Nanobody design against a bacterial PD(D/E)XK endonuclease domain

The residue that stands out at this site is a tryptophan, sitting in a loop just ahead of a short helical turn. It belongs to our target, a bacterial PD(D/E)XK endonuclease domain-containing protein, and the binder is a 119-residue nanobody. All the structures and binding outcomes here are computed, not measured.

Target sequence: MHSLNKGKMGELAVQKSLIEQGYNIYAPVVDSDQVDLVVELTSGTMKRVQIKTVTELKRGTSIEVSLTKYKNTNRIDVVAVYFLPKNIIAYYPYDNSHALSLAITTGKNNQTKNRKWFYSYDRFPEFS

Starting nanobody: EVQLVESGGGLVQPGGSLRLSCAASGRTSSLAFIGWFRQAPGQEREFVALILLYTGITDYSDSAKGRFTISRDNAKNTVYLQMNSLKPEDTGVYFCAAEDSASTGDFYWGQGTQVTVSS

Backbone model:
Amino acid sequence: MHSLNKGKMGELAVQKSLIEQGYNIYAPVVDSDQVDLVVELTSGTMKRVQIKTVTELKRGTSIEVSLTKYKNTNRIDVVAVYFLPKNIIAYYPYDNSHALSLAITTGKNNQTKNRKWFYSYDRFPEFS
Amino acid sequence: EVQLVESGGGLVQPGGSLRLSCAASGRTSSLAFIGWFRQAPGQEREFVALILLYTGITDYSDSAKGRFTISRDNAKNTVYLQMNSLKPEDTGVYFCAAEDSASTGDFYWGQGTQVTVSS
């Protein structure tokens, strides 16, 4: 049962991380398929966050999430990806893509140069 | 702009130890990680270890786990790679690498320091 609540684990991990980063955060009163959390920037700007929990690597090398249902909706600003086995979070500024692939196991700089690397997205993005 | 300067490489016998240092300077507050890659002759650079600067979480390649330890001295913006139980296959040029948080660009790279493990 609790292994089936991995989405809730991701929500709690992301909330804790954002509080530790010093952000005010807000949860939706109405349960939405799109926005799991809102982050208030120091400027007062609000950013909408979708949280994805991932438990397994694709081909042993990358974290893959589908974002098709968010494409062209203008409903989210950041995808927070919680990778449960390592207890790490990536905060990806959403770029209207239908999928996100973040490399996590790499033995070569060519793989990191040609792919988005999970470790590059270690904290909530700056927006200006 | 960030500059990375490695030191501590050298010649060591199998089973020996070396401690590499990477001194980071410039706008280091924006960095997501500092890490180490290595390159043997005729091979591509391969990941060795990294430390996330915000959280302190570390990660290692399979070949480094259990033998190498990455750590940092926040007061000096310096990251260390302690390499124990060195093997001839660890021979290569070790590069310090870093990247700005949420960057899609290339890494910042140091000049490299040679590590040679031979009897």

Numbering runs sequentially along each chain, with no antibody scheme. In the starting model, binder Phe33, Phe37, Phe47, Leu50 and Phe107 gather around that tryptophan, target Trp117, while the CDR loops also reach target residues Tyr119 through Arg123. Each round tests a binder mutation on the best design so far, the incumbent.

In round 1, Asp59→Tyr in CDR2 is expected to weaken binding sharply. The aspartate forms a salt bridge with target Lys86 and both touches and hydrogen-bonds to target Tyr119. The variant has no reliable docked structure to inspect, but a bulky, neutral ring cannot supply that salt bridge, which plausibly explains the loss. Asp59 stays.

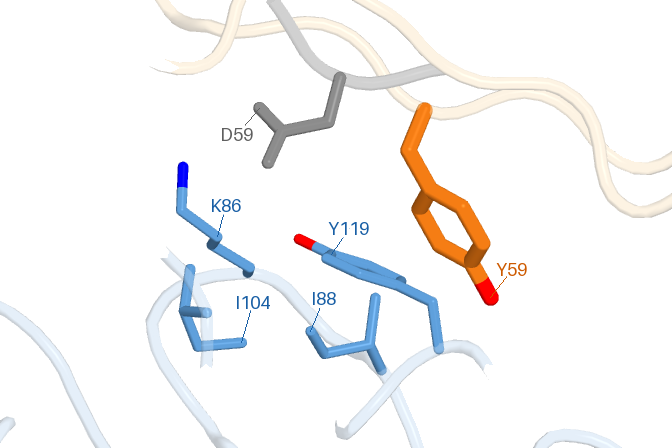
Asp59→Tyr near target Lys86, Ile88 and Tyr119, with the old side chain in gray, the new one in orange and target residues in blue. In every panel, a dashed line is a polar contact in that particular model; some don't hold up in repeat predictions, and the text doesn't count them.

Round 2 applies Phe33→Leu in CDR1, yielding a much looser predicted binder. The phenylalanine lies against target Trp117 and Tyr119, and with leucine the complex cannot be modelled with confidence. Leucine is still hydrophobic, so I suspect these aromatic neighbors need the breadth of a flat ring. The mutation is dropped.

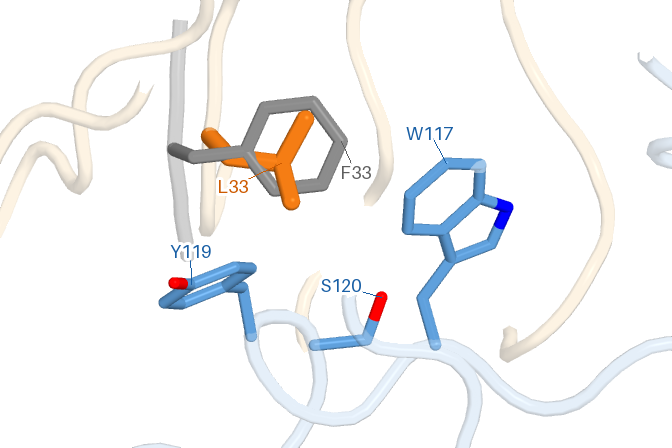
Phe33→Leu beside target Trp117, Tyr119 and Ser120.

Following Ala32→Ser, next door in CDR1, the round 3 complex shows severely impaired binding in the prediction. The alanine rests against target Ser120 and Asp122, whereas the serine variant finds no convincing placement. A hydroxyl may be hard to fit or satisfy in a snug spot, though the contacts don't settle that. Ala32 remains.

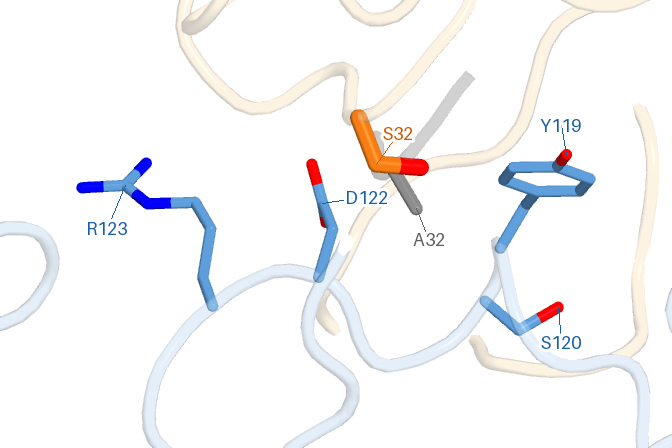
Ala32→Ser with target Tyr119, Ser120, Asp122 and Arg123.

So here's the deal with round 4's Phe107→Ala variant: it is predicted to bind the target worse. This CDR3 ring leans on target Trp117, and alanine makes no lasting contact at all. Binder Asp59 settles against target Lys86, but that apparently doesn't repay the lost aromatic packing, so the starting design is still the incumbent.

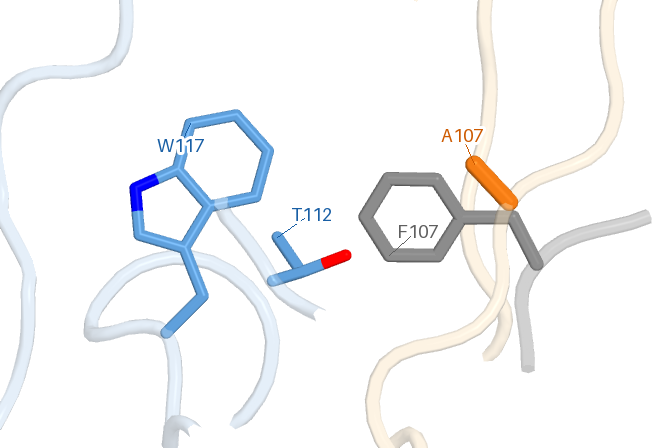
Phe107→Ala near target Thr112 and Trp117.

If the binder takes on Leu52→Tyr in CDR2, as in round 5, its predicted engagement with the target is badly impaired. Leucine touches target Tyr119, while tyrosine leaves no trustworthy binding geometry. The larger ring may simply have no room here, and it is not kept.

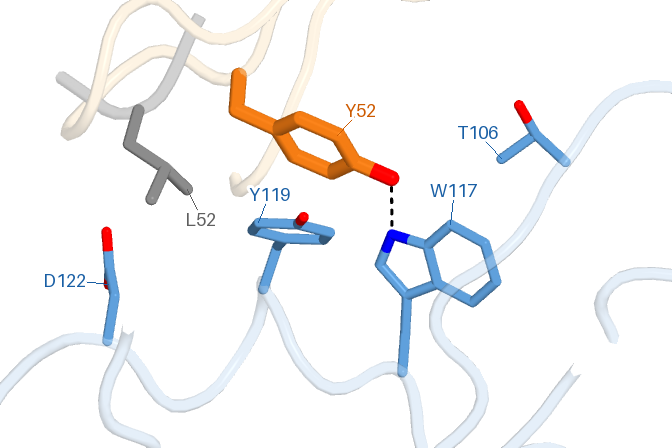
Leu52→Tyr with target Thr106, Trp117, Tyr119 and Asp122.

In round 6, Ala102→Gly in CDR3 is expected to improve binding greatly. The alanine touches target Tyr121 and shares a backbone-to-backbone hydrogen bond with target Ser120. Glycine gives up the touch but keeps the bond, and binder Thr104 now meets target Lys116 and hydrogen-bonds to Tyr121. Glycine's backbone freedom probably lets the loop seat better, and this becomes the incumbent.

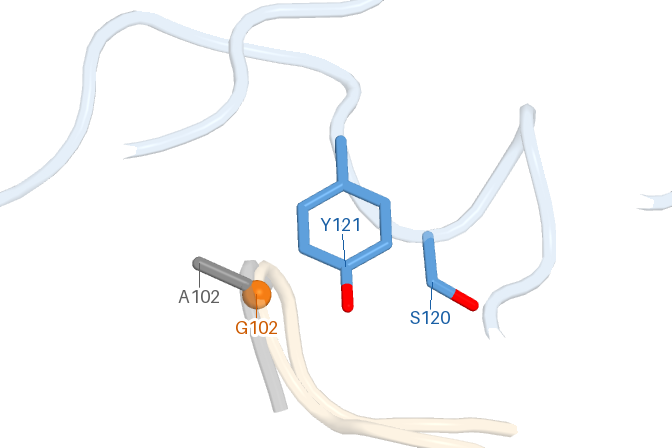
Ala102→Gly beside target Ser120 and Tyr121.

Round 7 applies Thr104→Asn in the same loop, yielding a far looser binder in the model. Threonine fits against target Asn114, Arg115 and Lys116 and hydrogen-bonds to Tyr121; asparagine retains only the hydrogen bond. Binder Ala32 and Ser101 also lose packing with target Asp122 and Arg123, respectively, although binder Asp59 gains some with target Lys86. The longer amide seems to disturb the loop's fit, so Thr104 stays.

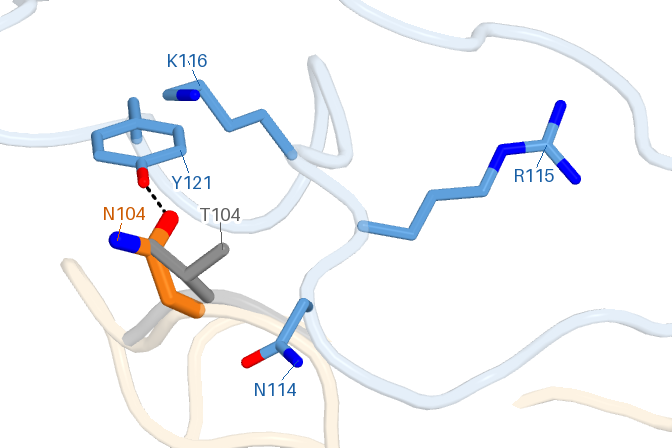
Thr104→Asn with target Asn114, Arg115, Lys116 and Tyr121.

Following Ser101→Asp in CDR3, the round 8 complex shows heavily impaired predicted binding. The serine hydrogen-bonds to target Asp122 and lies against Arg123, and the aspartate variant gives no dependable complex. An acid might look attractive beside arginine, but it likely repels Asp122 and cannot donate a hydrogen bond as a hydroxyl can. It is discarded.

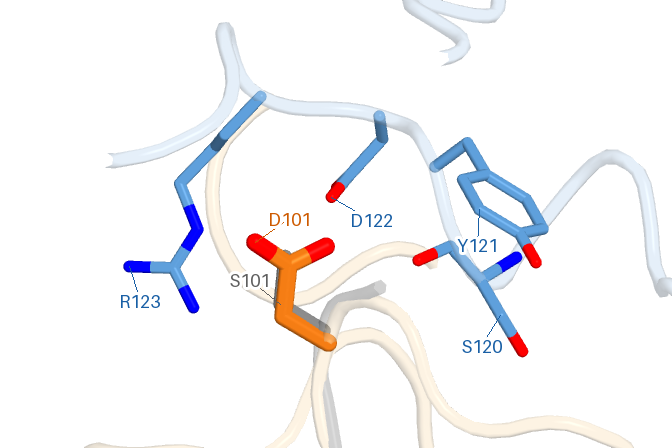
Ser101→Asp with target Ser120, Tyr121, Asp122 and Arg123.

The deal with round 9's Leu52→Ala variant is that it binds better in the model. This CDR2 position gives up its contact with target Tyr119, but others appear: binder Phe47 and Ser103 make backbone hydrogen bonds to target Thr106 and Tyr121, respectively, and binder Asp59 nestles against target Lys86. Together with the tyrosine result, this suggests that less bulk here lets the surrounding surfaces close up. Ala52 joins Gly102 in the incumbent.

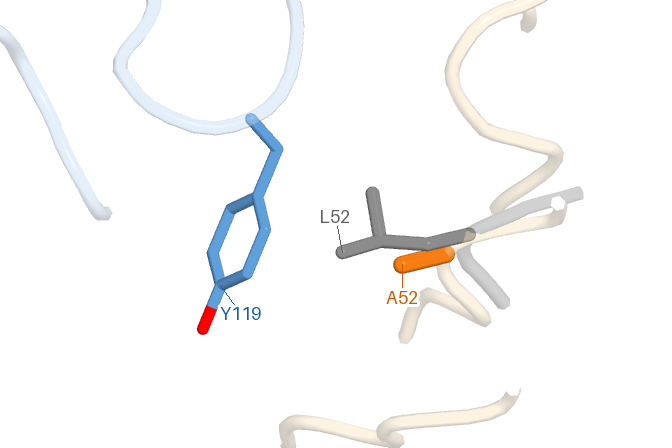
Leu52→Ala near target Tyr119.

If the binder takes on Glu99→Asn in CDR3, in round 10, its engagement will likely be enhanced. Both residues hydrogen-bond to target Ser120, but the packing against that serine passes from Glu99 to binder Phe33. Meanwhile, binder Ser103 loses its bond to target Tyr121, and binder Thr104 and Gly105 let go of target Asn114. The contacts alone don't explain the gain; perhaps a shorter, neutral side chain is easier to bury. Asn99 is carried forward.

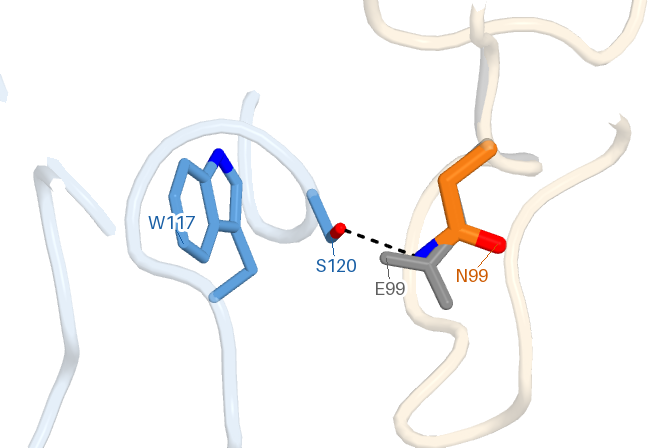
Glu99→Asn with target Trp117 and Ser120.

In round 11, Phe107→Tyr in CDR3 is expected to weaken binding considerably. Either ring contacts target Thr112 and Trp117, so the changes lie elsewhere. Binder Phe47 loses its packing with target Thr105 and its backbone bond to target Thr106, and binder Glu44 leaves target Asn110. New contacts from binder Glu46 to target Lys108 and binder Leu50 to target Trp117 don't compensate. The added hydroxyl may shift how the framework sits, and Phe107 is retained.

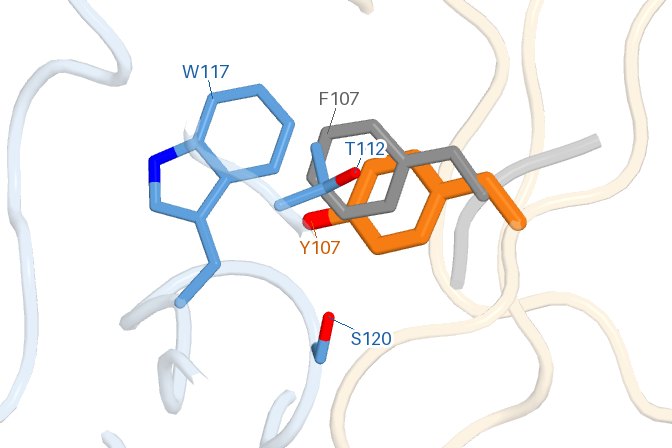
Phe107→Tyr with target Thr112, Trp117 and Ser120.

Round 12 applies Leu50→Phe in CDR2, yielding a much looser computed binder. Both side chains touch target Tyr119. With phenylalanine, binder Asp106 reaches target Lys113, but binder Asp59 no longer packs against target Lys86. My inference is that the bigger ring crowds this region, so Leu50 stays.

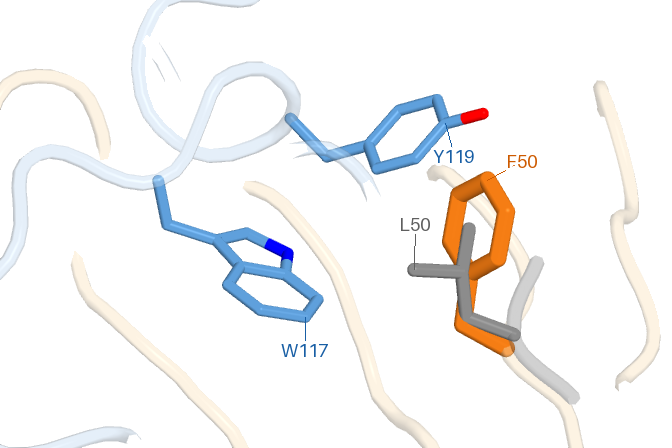
Leu50→Phe beside target Trp117 and Tyr119.

Following Thr104→Ser in CDR3, the round 13 complex shows essentially unchanged predicted binding. By now the threonine's only steady contact is its hydrogen bond to target Tyr121, and serine preserves it. A small hydroxyl-bearing residue seems sufficient, with the methyl adding little. The incumbent stands.

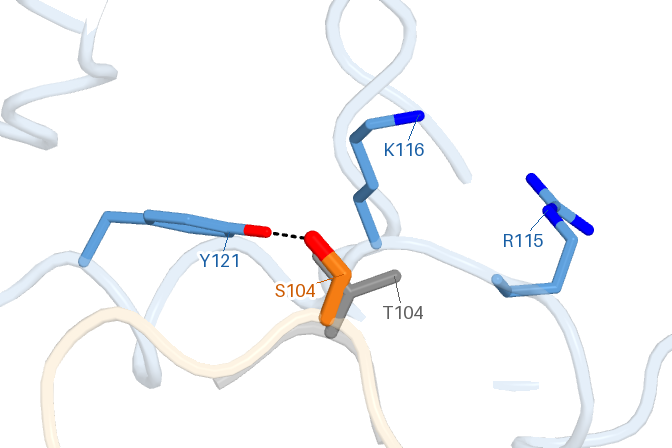
Thr104→Ser with target Arg115, Lys116 and Tyr121.

As for round 14's Gly105→Ser variant, it is predicted to bind about the same. Neither residue holds a contact with the target from this CDR3 position. Binder Asp106 and Trp109 pick up target Lys113 and Thr112, respectively, while binder Phe33 slips off target Trp117, changes that may roughly cancel. Gly105 is kept.

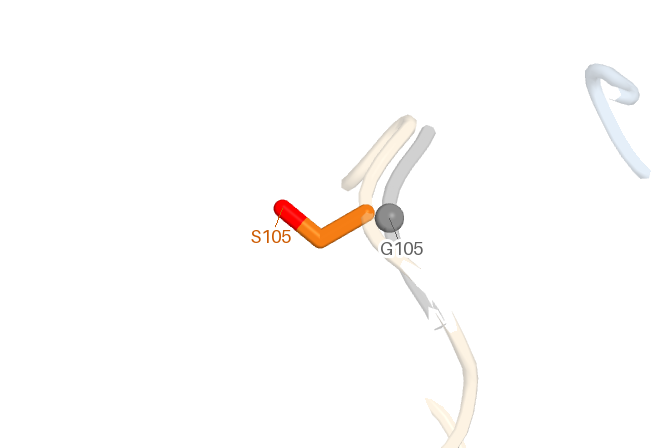
Gly105→Ser, with no target residue close enough to be drawn.

If the binder takes on Asp100→Gln in round 15, its engagement will likely be preserved. Both versions of this CDR3 residue only graze target Ser120, which may be why removing the charge matters so little. Binder Trp109 gains a contact with target Thr112 to no clear benefit, and the incumbent is unchanged.

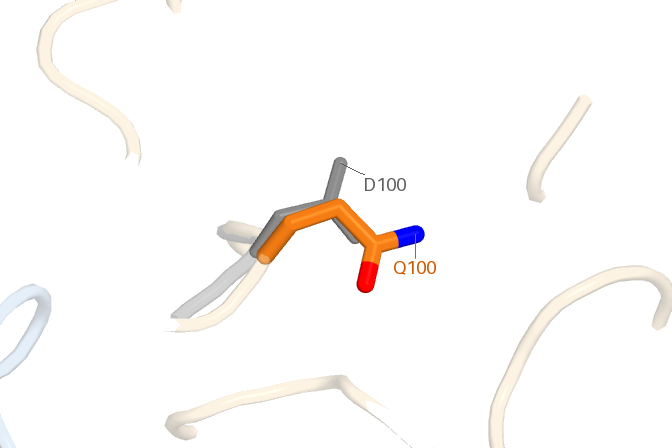
Asp100→Gln, with no target residue near enough to appear.

In round 16, Gly102→Phe in CDR3 is expected to weaken binding. The backbone bond to target Ser120 survives, and the ring adds packing with target Pro93, Tyr121, Arg123 and Pro125. Binder Asp106 and Trp109 also reach target Lys113 and Thr112. However, binder Thr104 loses its hydrogen bond to target Tyr121, a bond also absent with alanine at 102. Loop shape apparently matters more here than added contact area, so glycine stays.

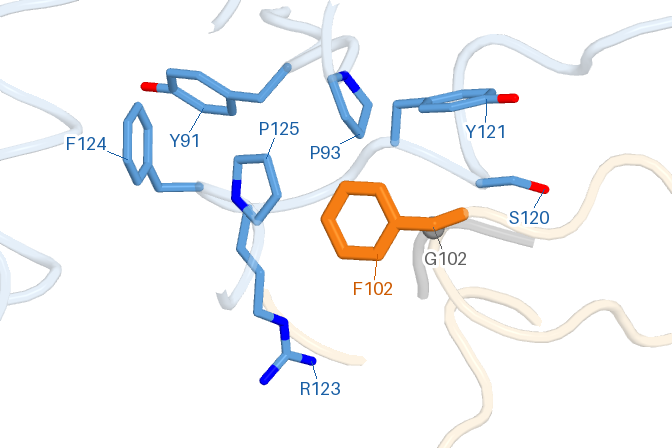
Gly102→Phe with target Pro93, Ser120, Tyr121, Arg123 and Pro125.

The best design overall is therefore Leu52→Ala/Glu99→Asn/Ala102→Gly, with a confidently modelled interface and far better predicted binding than the start.

Final nanobody: EVQLVESGGGLVQPGGSLRLSCAASGRTSSLAFIGWFRQAPGQEREFVALIALYTGITDYSDSAKGRFTISRDNAKNTVYLQMNSLKPEDTGVYFCAANDSGSTGDFYWGQGTQVTVSS

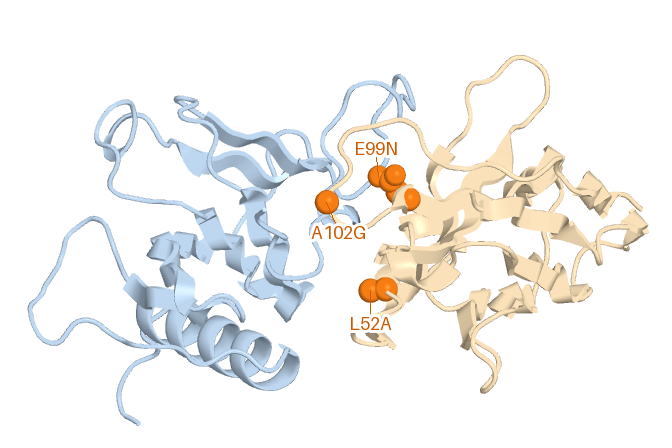
The whole final complex, with the target in pale blue, the binder in pale orange and the side chains that differ from the start as orange spheres.

For this target, the predictions favor a closely fitted hydrophobic surface around its Trp117 and Tyr119. On the binder, that means phenylalanine at 33 and 107, leucine at 50, and alanine at 32 and 52; framework Phe37 and Phe47 also contact the tryptophan but are untested. Binder Asp59 is favored opposite target Lys86 and Tyr119. Along target Ser120 through Arg123, the models prefer small, neutral CDR3 residues that hydrogen-bond: Asn99, Ser101, Gly102 through its backbone, and threonine or serine at 104. Binder positions 100 and 105 tolerate the substitutions tried.

The predictions argue against aromatic bulk at binder positions 50, 52, 59 and 102, an added hydroxyl at 32 or 107, and trimming the rings at 33 or 107. They also disfavor asparagine at binder 104 and an acid at binder 101, facing target Asp122.